Mutations in a minibinder designed against a glucose-specific EIIA protein

The target was the glucose-specific EIIA component of the phosphotransferase system of Anaerobiospirillum thomasii. Its site combined hydrophobic residues, including Phe40, Ile44, Leu45 and Phe70, with polar and charged ones such as Gln68, His74, Glu85 and His89. The 75-residue binder met this surface mainly through its second and third helices.

Target sequence: MGFFDKLFNKDKQETNSEITLYSPVTGKVVAAAEIPDPTFADNILGPCVGIKPSEGVVYAPCDGKIEQIFRTAHAVTVVSKEGPEILIHVGINTVDLKGEGFQALVEEGAEVTVGTPLIKFDISLIESKGFNTVVPVVICNPTDFGDIRFNGVGPVAAKDALGSIARK

Starting binder sequence: QESEEQKYIKRIAAKFKEVFRAQKKGPRVFKRFEEKFEKIKSENDPKAPEKIKQLFLMFLDLFDIRDEKILKELQ

Backbone model:
């Protein structure tokens, strides 16, 4: 009924206006600047974070549809039902493995939900070949939205909240 | 007066469009890369040549393109 009631109602409305992004891998979140590739570190493709994986499965970060599984299965794009277009890239320069250590678990055009397995990858193999396994997670259409916030660095389980994307 | 940096950016952008057309890929991926290329071209940033090179390298990474002539043009 007073000023505080109006503030509380605004806060409730704001939570309903945000889109949750879920972690596609279990591991440790690192800042984009820690990713050893300028395309990700400098946000050239869009806002992102990296996740150093402890488990070798990429899960869908949202309910939506698989737009592109790249030929070597080291990267995938997912279009959320809520609008965000998400690129998940497994490791750095890992296209050079020519698909060794990667297996697509879904097809392009597949409908997915949070936690649908998308890619299986072999952390030990990839690292034994000298590649960094950090997983950049990029929002490719940021101008369609308001503030994009990631929850911060540290441990994360696959399917837990990774960040939020404000609607316009 | 066109600088060496502006000549490089134009050359790389033209090469990107050529390679992009040959890939027969879905519209969303194409549109997002085009948007990023256009943004970099418009920024008037001393780092624009490096940014456009990195963006093209990421495109080549995603589509597994290993053409020596293309890679040489980025130098």
């Amino acid at each position: 009924m007073g000023f505080f009631d109006k503030l509380f109602n605004k806060d409730k409305q704001e939570t309903n206006s945000e889109i949750t992004l879920y972690s596609p891998v279990t591991g440790k979140v690192v800042a984009a600047a820690e990713i050893p590739d300028p395309t990700f570190a400098d946000n050239i493709l869009g806002p992102c974070v990296g996740i150093k994986p402890s488990e070798g499965v990429v899960y869908a970060p949202c309910d939506g549809k698989i737009e592109q599984i790249f030929r070597t299965a080291h990267a995938v794009t997912v279009v959320s039902k809520e609008g965000p277009e998400i690129l998940i890239h497994v490791g750095i320069n890992t296209v050079d493995l020519k698909g060794e250590g990667f297996q697509a678990l879904v097809e392009e055009g597949a409908e997915v939900t949070v936690g649908t397995p998308l890619i299986k990858f072999d952390i030990s193999l990839i690292e034994s070949k000298g590649f960094n396994t950090v997983v950049p997670v990029v929002i490719c259409n940021p101008t369609d939205f308001g503030d994009i916030r990631f929850n911060g660095v540290g441990p994360v389980a696959a399917k837990d909240a990774l960040g939020s994307i404000a609607r316009k | 007066q066109e600088s060496e940096e502006q000549k490089y950016i134009k050359r790389i952008a033209a090469k990107f469009k050529e390679v992009f057309r040959a890939q027969k890929k879905g519209p969303r991926v194409f549109k997002r890369f085009e948007e990023k290329f256009e943004k970099i071209k418009s920024e008037n940033d001393p780092k624009a040549p490096e940014k456009i090179k990195q963006l093209f390298l990421m495109f080549l990474d995603l589509f597994d393109i290993r053409d020596e002539k293309i890679l040489k043009e980025l130098q």

All structures and effects on binding below are computed estimates, and none was measured. Every mutation was made in the binder, on the running best at the time.

The first step changed Lys36 to Arg and Asp64 to Pro. Lys36, in helix 2, hydrogen-bonded to the target backbone at Leu45 and Cys140, while Asp64, in a loop, lay against target Thr72 and Val95. As a result of these mutations, predicted affinity was neither gained nor lost, and neither was kept. Arg36 bonded to the backbone of target Ile44 instead, Pro64 only grazed the surface, and binder Arg66 lost its salt bridge to target Asp96. Small gains elsewhere may have offset the losses.

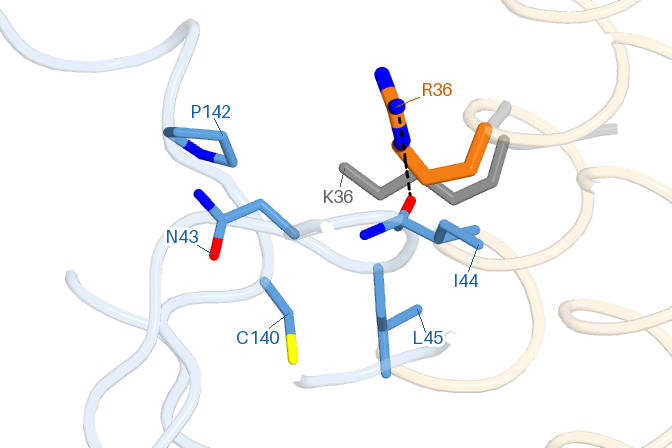
Lys36 to Arg near target Ile44, Leu45 and Cys140, with the old side chain gray, the new one orange and target residues blue. These views use one predicted model apiece and draw its polar contacts as dashes; a bond that most other predictions lack is treated as absent in the text.

Next came Asp61 to Gln in helix 3, where the aspartate hydrogen-bonded to target His74 and His89 and touched Val95. Compared with the running best, the variant was predicted to bind about equally, and it was set aside. Gln61 bonded to target Asn93 in place of the histidines, apparently a fair exchange.

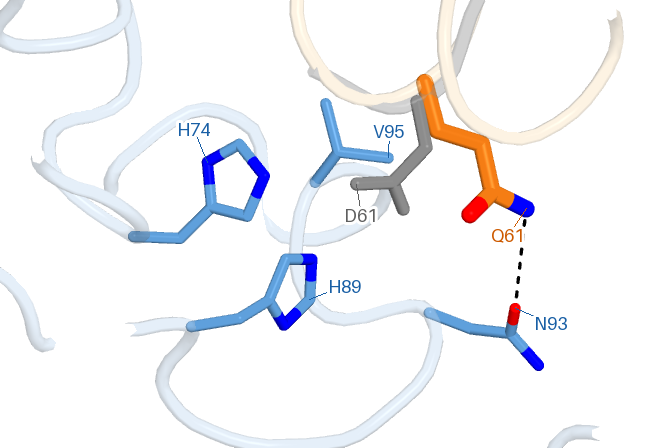
Asp61 to Gln among target His74, His89, Asn93 and Val95.

The third step changed Phe63 to Tyr, at a helix 3 position resting on target Phe70. Modelled with the target, the variant was seemingly a stronger binder, and it became the running best. Tyr63 kept the aromatic contact and also touched and hydrogen-bonded to target Gln68. The added hydroxyl probably supplied a polar partner without costing any packing.

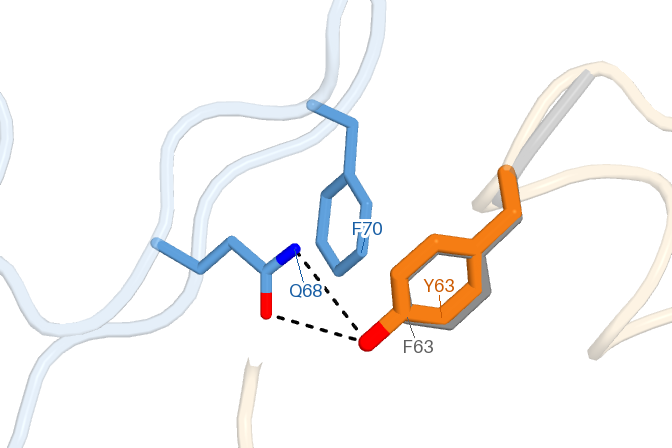
Phe63 to Tyr beside target Gln68 and Phe70.

Arg32 to His followed, in helix 2. The arginine formed salt bridges with target Glu85 and Asp144 and lay along Cys140 and Asn141. With this mutation, predicted affinity fell, so Arg32 stayed. His32 hydrogen-bonded to Glu85 but made no salt bridge, suggesting that a short, mostly neutral side chain served this acidic patch poorly.

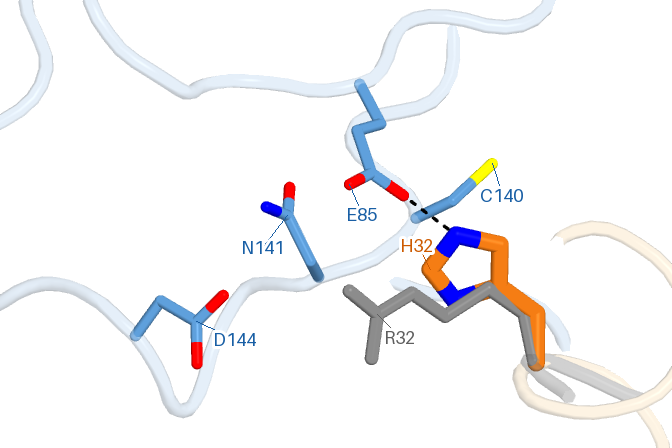
Arg32 to His near target Glu85, Cys140, Asn141 and Asp144.

The fifth step changed Met58 to Leu, where helix 3 covered target Thr39 and Phe40. The variant and the running best were expected to bind alike, and Met58 was retained. Leu58 covered the same residues, so either hydrophobic side chain appeared adequate.

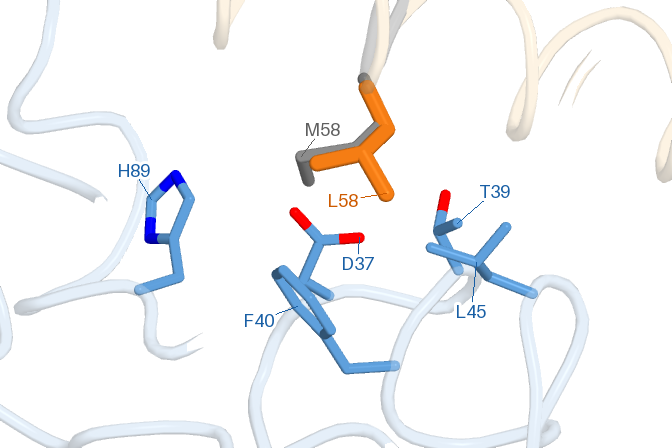
Met58 to Leu beside target Thr39 and Phe40.

The sixth step combined Gln54 to Met with Asp61 to Thr, both in helix 3. Gln54 lay against target Pro38 and bonded through its backbone to Thr39, while Asp61 engaged target His74 and His89. The modelled variant was seemingly a far weaker binder and was discarded. It could not be placed reliably on the target, leaving no contacts to interpret. Threonine may have disrupted the histidine bonds or strained the helix, but neither mutation was tested alone.

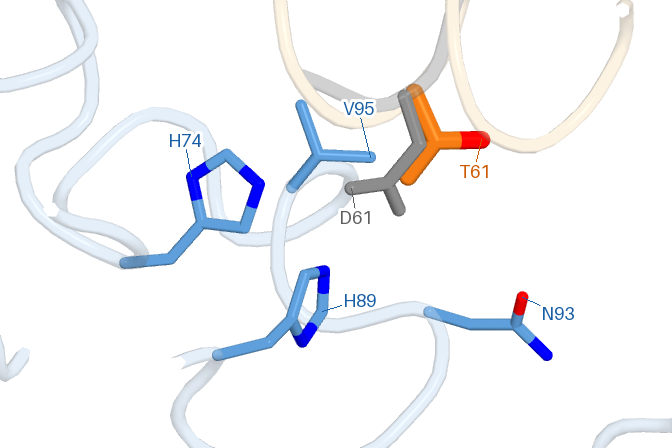
Asp61 to Thr, laid onto the earlier design's pose, near target His74, His89, Asn93 and Val95.

Val29 to Ile was then paired with Gln54 to Ser. Val29, in helix 2, only brushed target Glu67, Gln68, Phe70 and Thr77, and Gln54 sat by target Pro38 and Thr39. These mutations left predicted affinity essentially unchanged and were not adopted. Ile29 reached target Thr77 and Leu87, and Ser54 added hydrogen bonds to Thr39. Packing was lost on target Pro38 and between binder Leu55 and target Leu45, perhaps cancelling those gains.

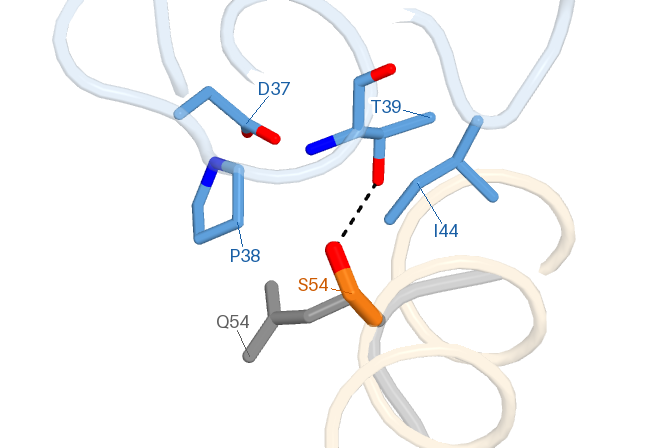
Gln54 to Ser near target Asp37, Pro38, Thr39 and Ile44.

The eighth step changed Val29 to Arg, replacing the same lightly engaged valine. Against the running best, the variant was predicted to bind much more weakly, and it was rejected. Arg29 did form a salt bridge with target Glu67, but binder Asp61 lost its backbone bond to target His74. A long, charged side chain may have been hard to accommodate where valine and isoleucine fitted.

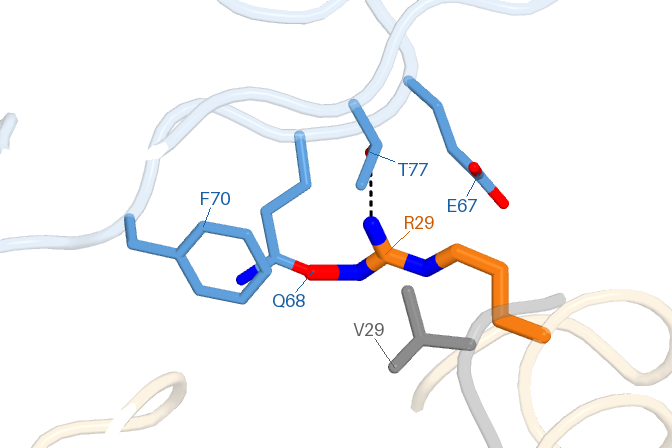
Val29 to Arg among target Glu67, Gln68, Phe70 and Thr77.

Next were Lys51 to Arg and Asp64 to Asn. Lys51, in helix 3, rested on target Ile44, and in this design Asp64 formed salt bridges with target Arg71 and Lys98. In the modelled complex, the variant seemed a weaker binder and was dropped. Arg51 still touched Ile44, whereas Asn64 kept its packing but lost the salt bridges. The missing charge was a plausible cause, though unproven: Arg51 came with it, and uncharged Pro64 had been tolerated in the starting design, which lacked those bridges.

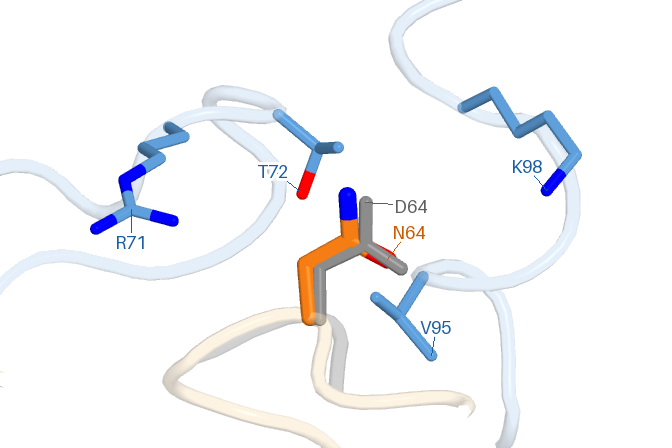
Asp64 to Asn near target Arg71, Thr72, Val95 and Lys98.

The tenth step changed Arg32 to Tyr, again at the partner of target Glu85 and Asp144. As a result, predicted affinity was lost, and the arginine remained. Tyr32 touched target Leu45 and Cys140 and bonded to the Leu45 backbone. Like histidine, it gave up the salt bridges and cost binder Arg28 its contact with target Val79, supporting a need for a long, positive side chain here.

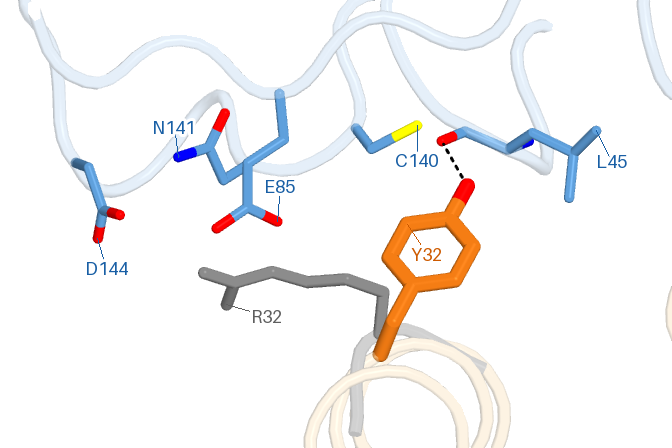
Arg32 to Tyr near target Leu45, Glu85, Cys140 and Asp144.

Lys36 to Arg was then combined with Leu55 to Glu. Lys36 touched target Leu45 and bonded to the Cys140 backbone, while Leu55, in helix 3, covered target Ile44 and Leu45. The variant was expected to bind far more weakly than the running best and was discarded. No dependable binding arrangement emerged. Since Arg36 had been tolerated in the first step, the likelier cause was Glu55, which would put a carboxylate against hydrophobic side chains.

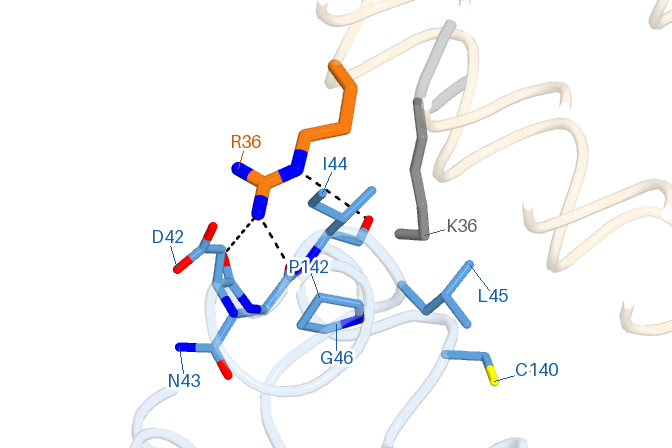
Lys36 to Arg near target Ile44, Leu45, Cys140 and Pro142.

The twelfth step changed Phe20 to Met in helix 1 and Glu73 to Gln in helix 4. Neither original residue touched the target consistently. Modelled in complex, the variant appeared a stronger binder and became the running best. The new residues also made no lasting contact, so the interface did not explain the gain. An effect on the binder's own fold or charge was possible, and neither mutation could be credited alone.

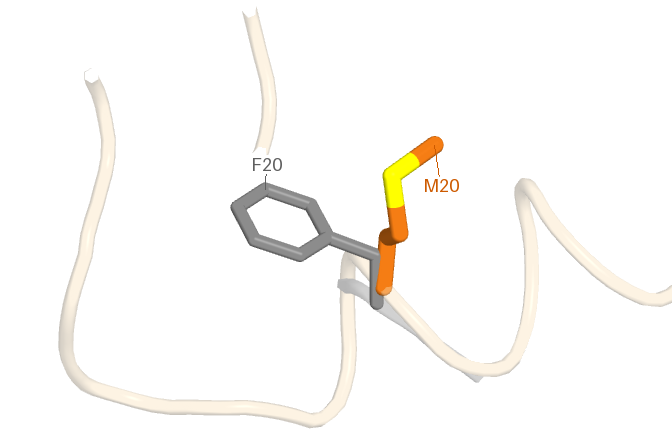
Phe20 to Met, with no target residue close enough to be drawn.

Phe33 to Met and Leu55 to Ile came next. Phe33, in helix 2, lay on target Leu45, and Leu55 spanned target Ile44 and Leu45. Together the mutations lowered predicted affinity, and neither was kept. Met33 still touched Leu45, but Ile55 reached only Ile44, and binder Lys36 lost its bond to target Cys140. Poorer coverage of Leu45 may have outweighed new contacts around binder Arg28.

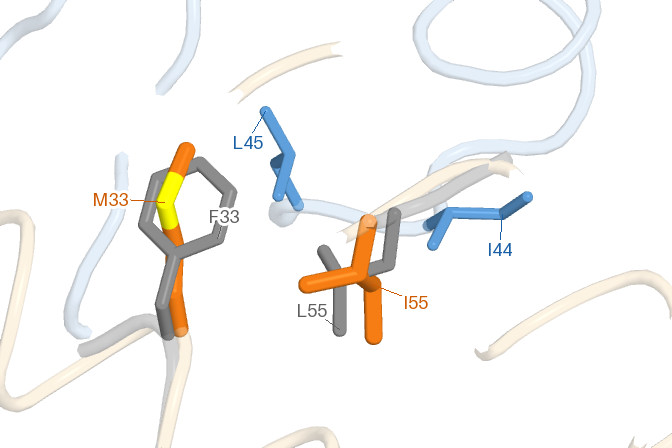
Phe33 to Met and Leu55 to Ile beside target Ile44 and Leu45.

Phe33 to Leu was then made alone, at the same contact with target Leu45. Relative to the running best, the variant was predicted to bind more weakly, so Phe33 stayed. Leu33 scarcely reached Leu45, suggesting that the larger ring filled this space better.

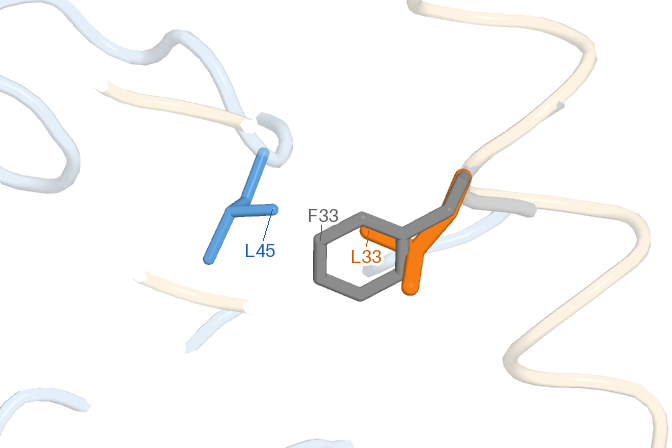
Phe33 to Leu beside target Leu45.

Val29 to Ile was also made alone, where valine skimmed target Glu67, Gln68, Phe70 and Thr77. The modelled variant was seemingly no different as a binder and was not adopted. Ile29 likewise made only glancing contacts, so its extra carbon apparently added little.

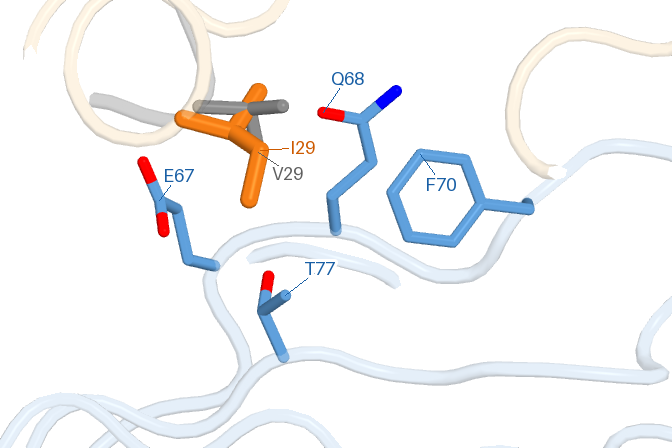
Val29 to Ile near target Glu67, Gln68, Phe70 and Thr77.

The best design overall came from the twelfth step and carried Phe63 to Tyr, Phe20 to Met and Glu73 to Gln. It was predicted to bind far better than the starting design, with a confidently modelled interface.

Final binder sequence: QESEEQKYIKRIAAKFKEVMRAQKKGPRVFKRFEEKFEKIKSENDPKAPEKIKQLFLMFLDLYDIRDEKILKQLQ

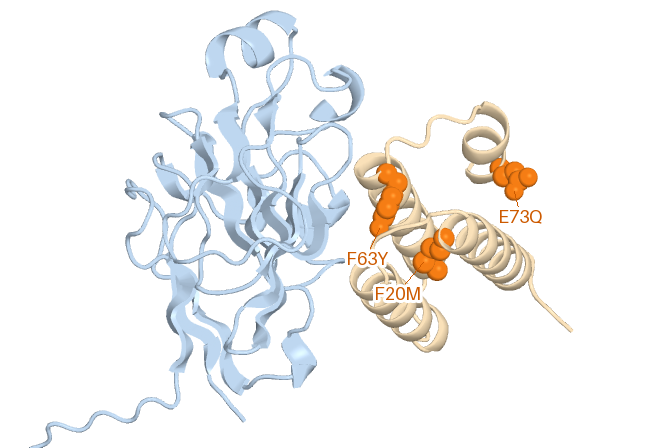
The final complex, with the target pale blue, the binder pale orange and side chains differing from the start shown as orange spheres.

The predictions favored hydrophobic cover for target Ile44 and Leu45, supplied by binder Phe33 and Leu55, and either methionine or leucine at binder position 58 over target Phe40. They favored binder Tyr63 against target Gln68 and Phe70, and binder Arg32 facing target Glu85 and Asp144. With less certainty, they supported binder Asp64 near target Arg71 and Lys98, and a hydrogen-bonding aspartate or glutamine at binder position 61. On the binder, they argued against neutral rings at position 32, leucine at 33, arginine in place of a small hydrophobic residue at 29 and, probably, a negative charge at 55. The pairing of Met54 with Thr61 was also strongly disfavored.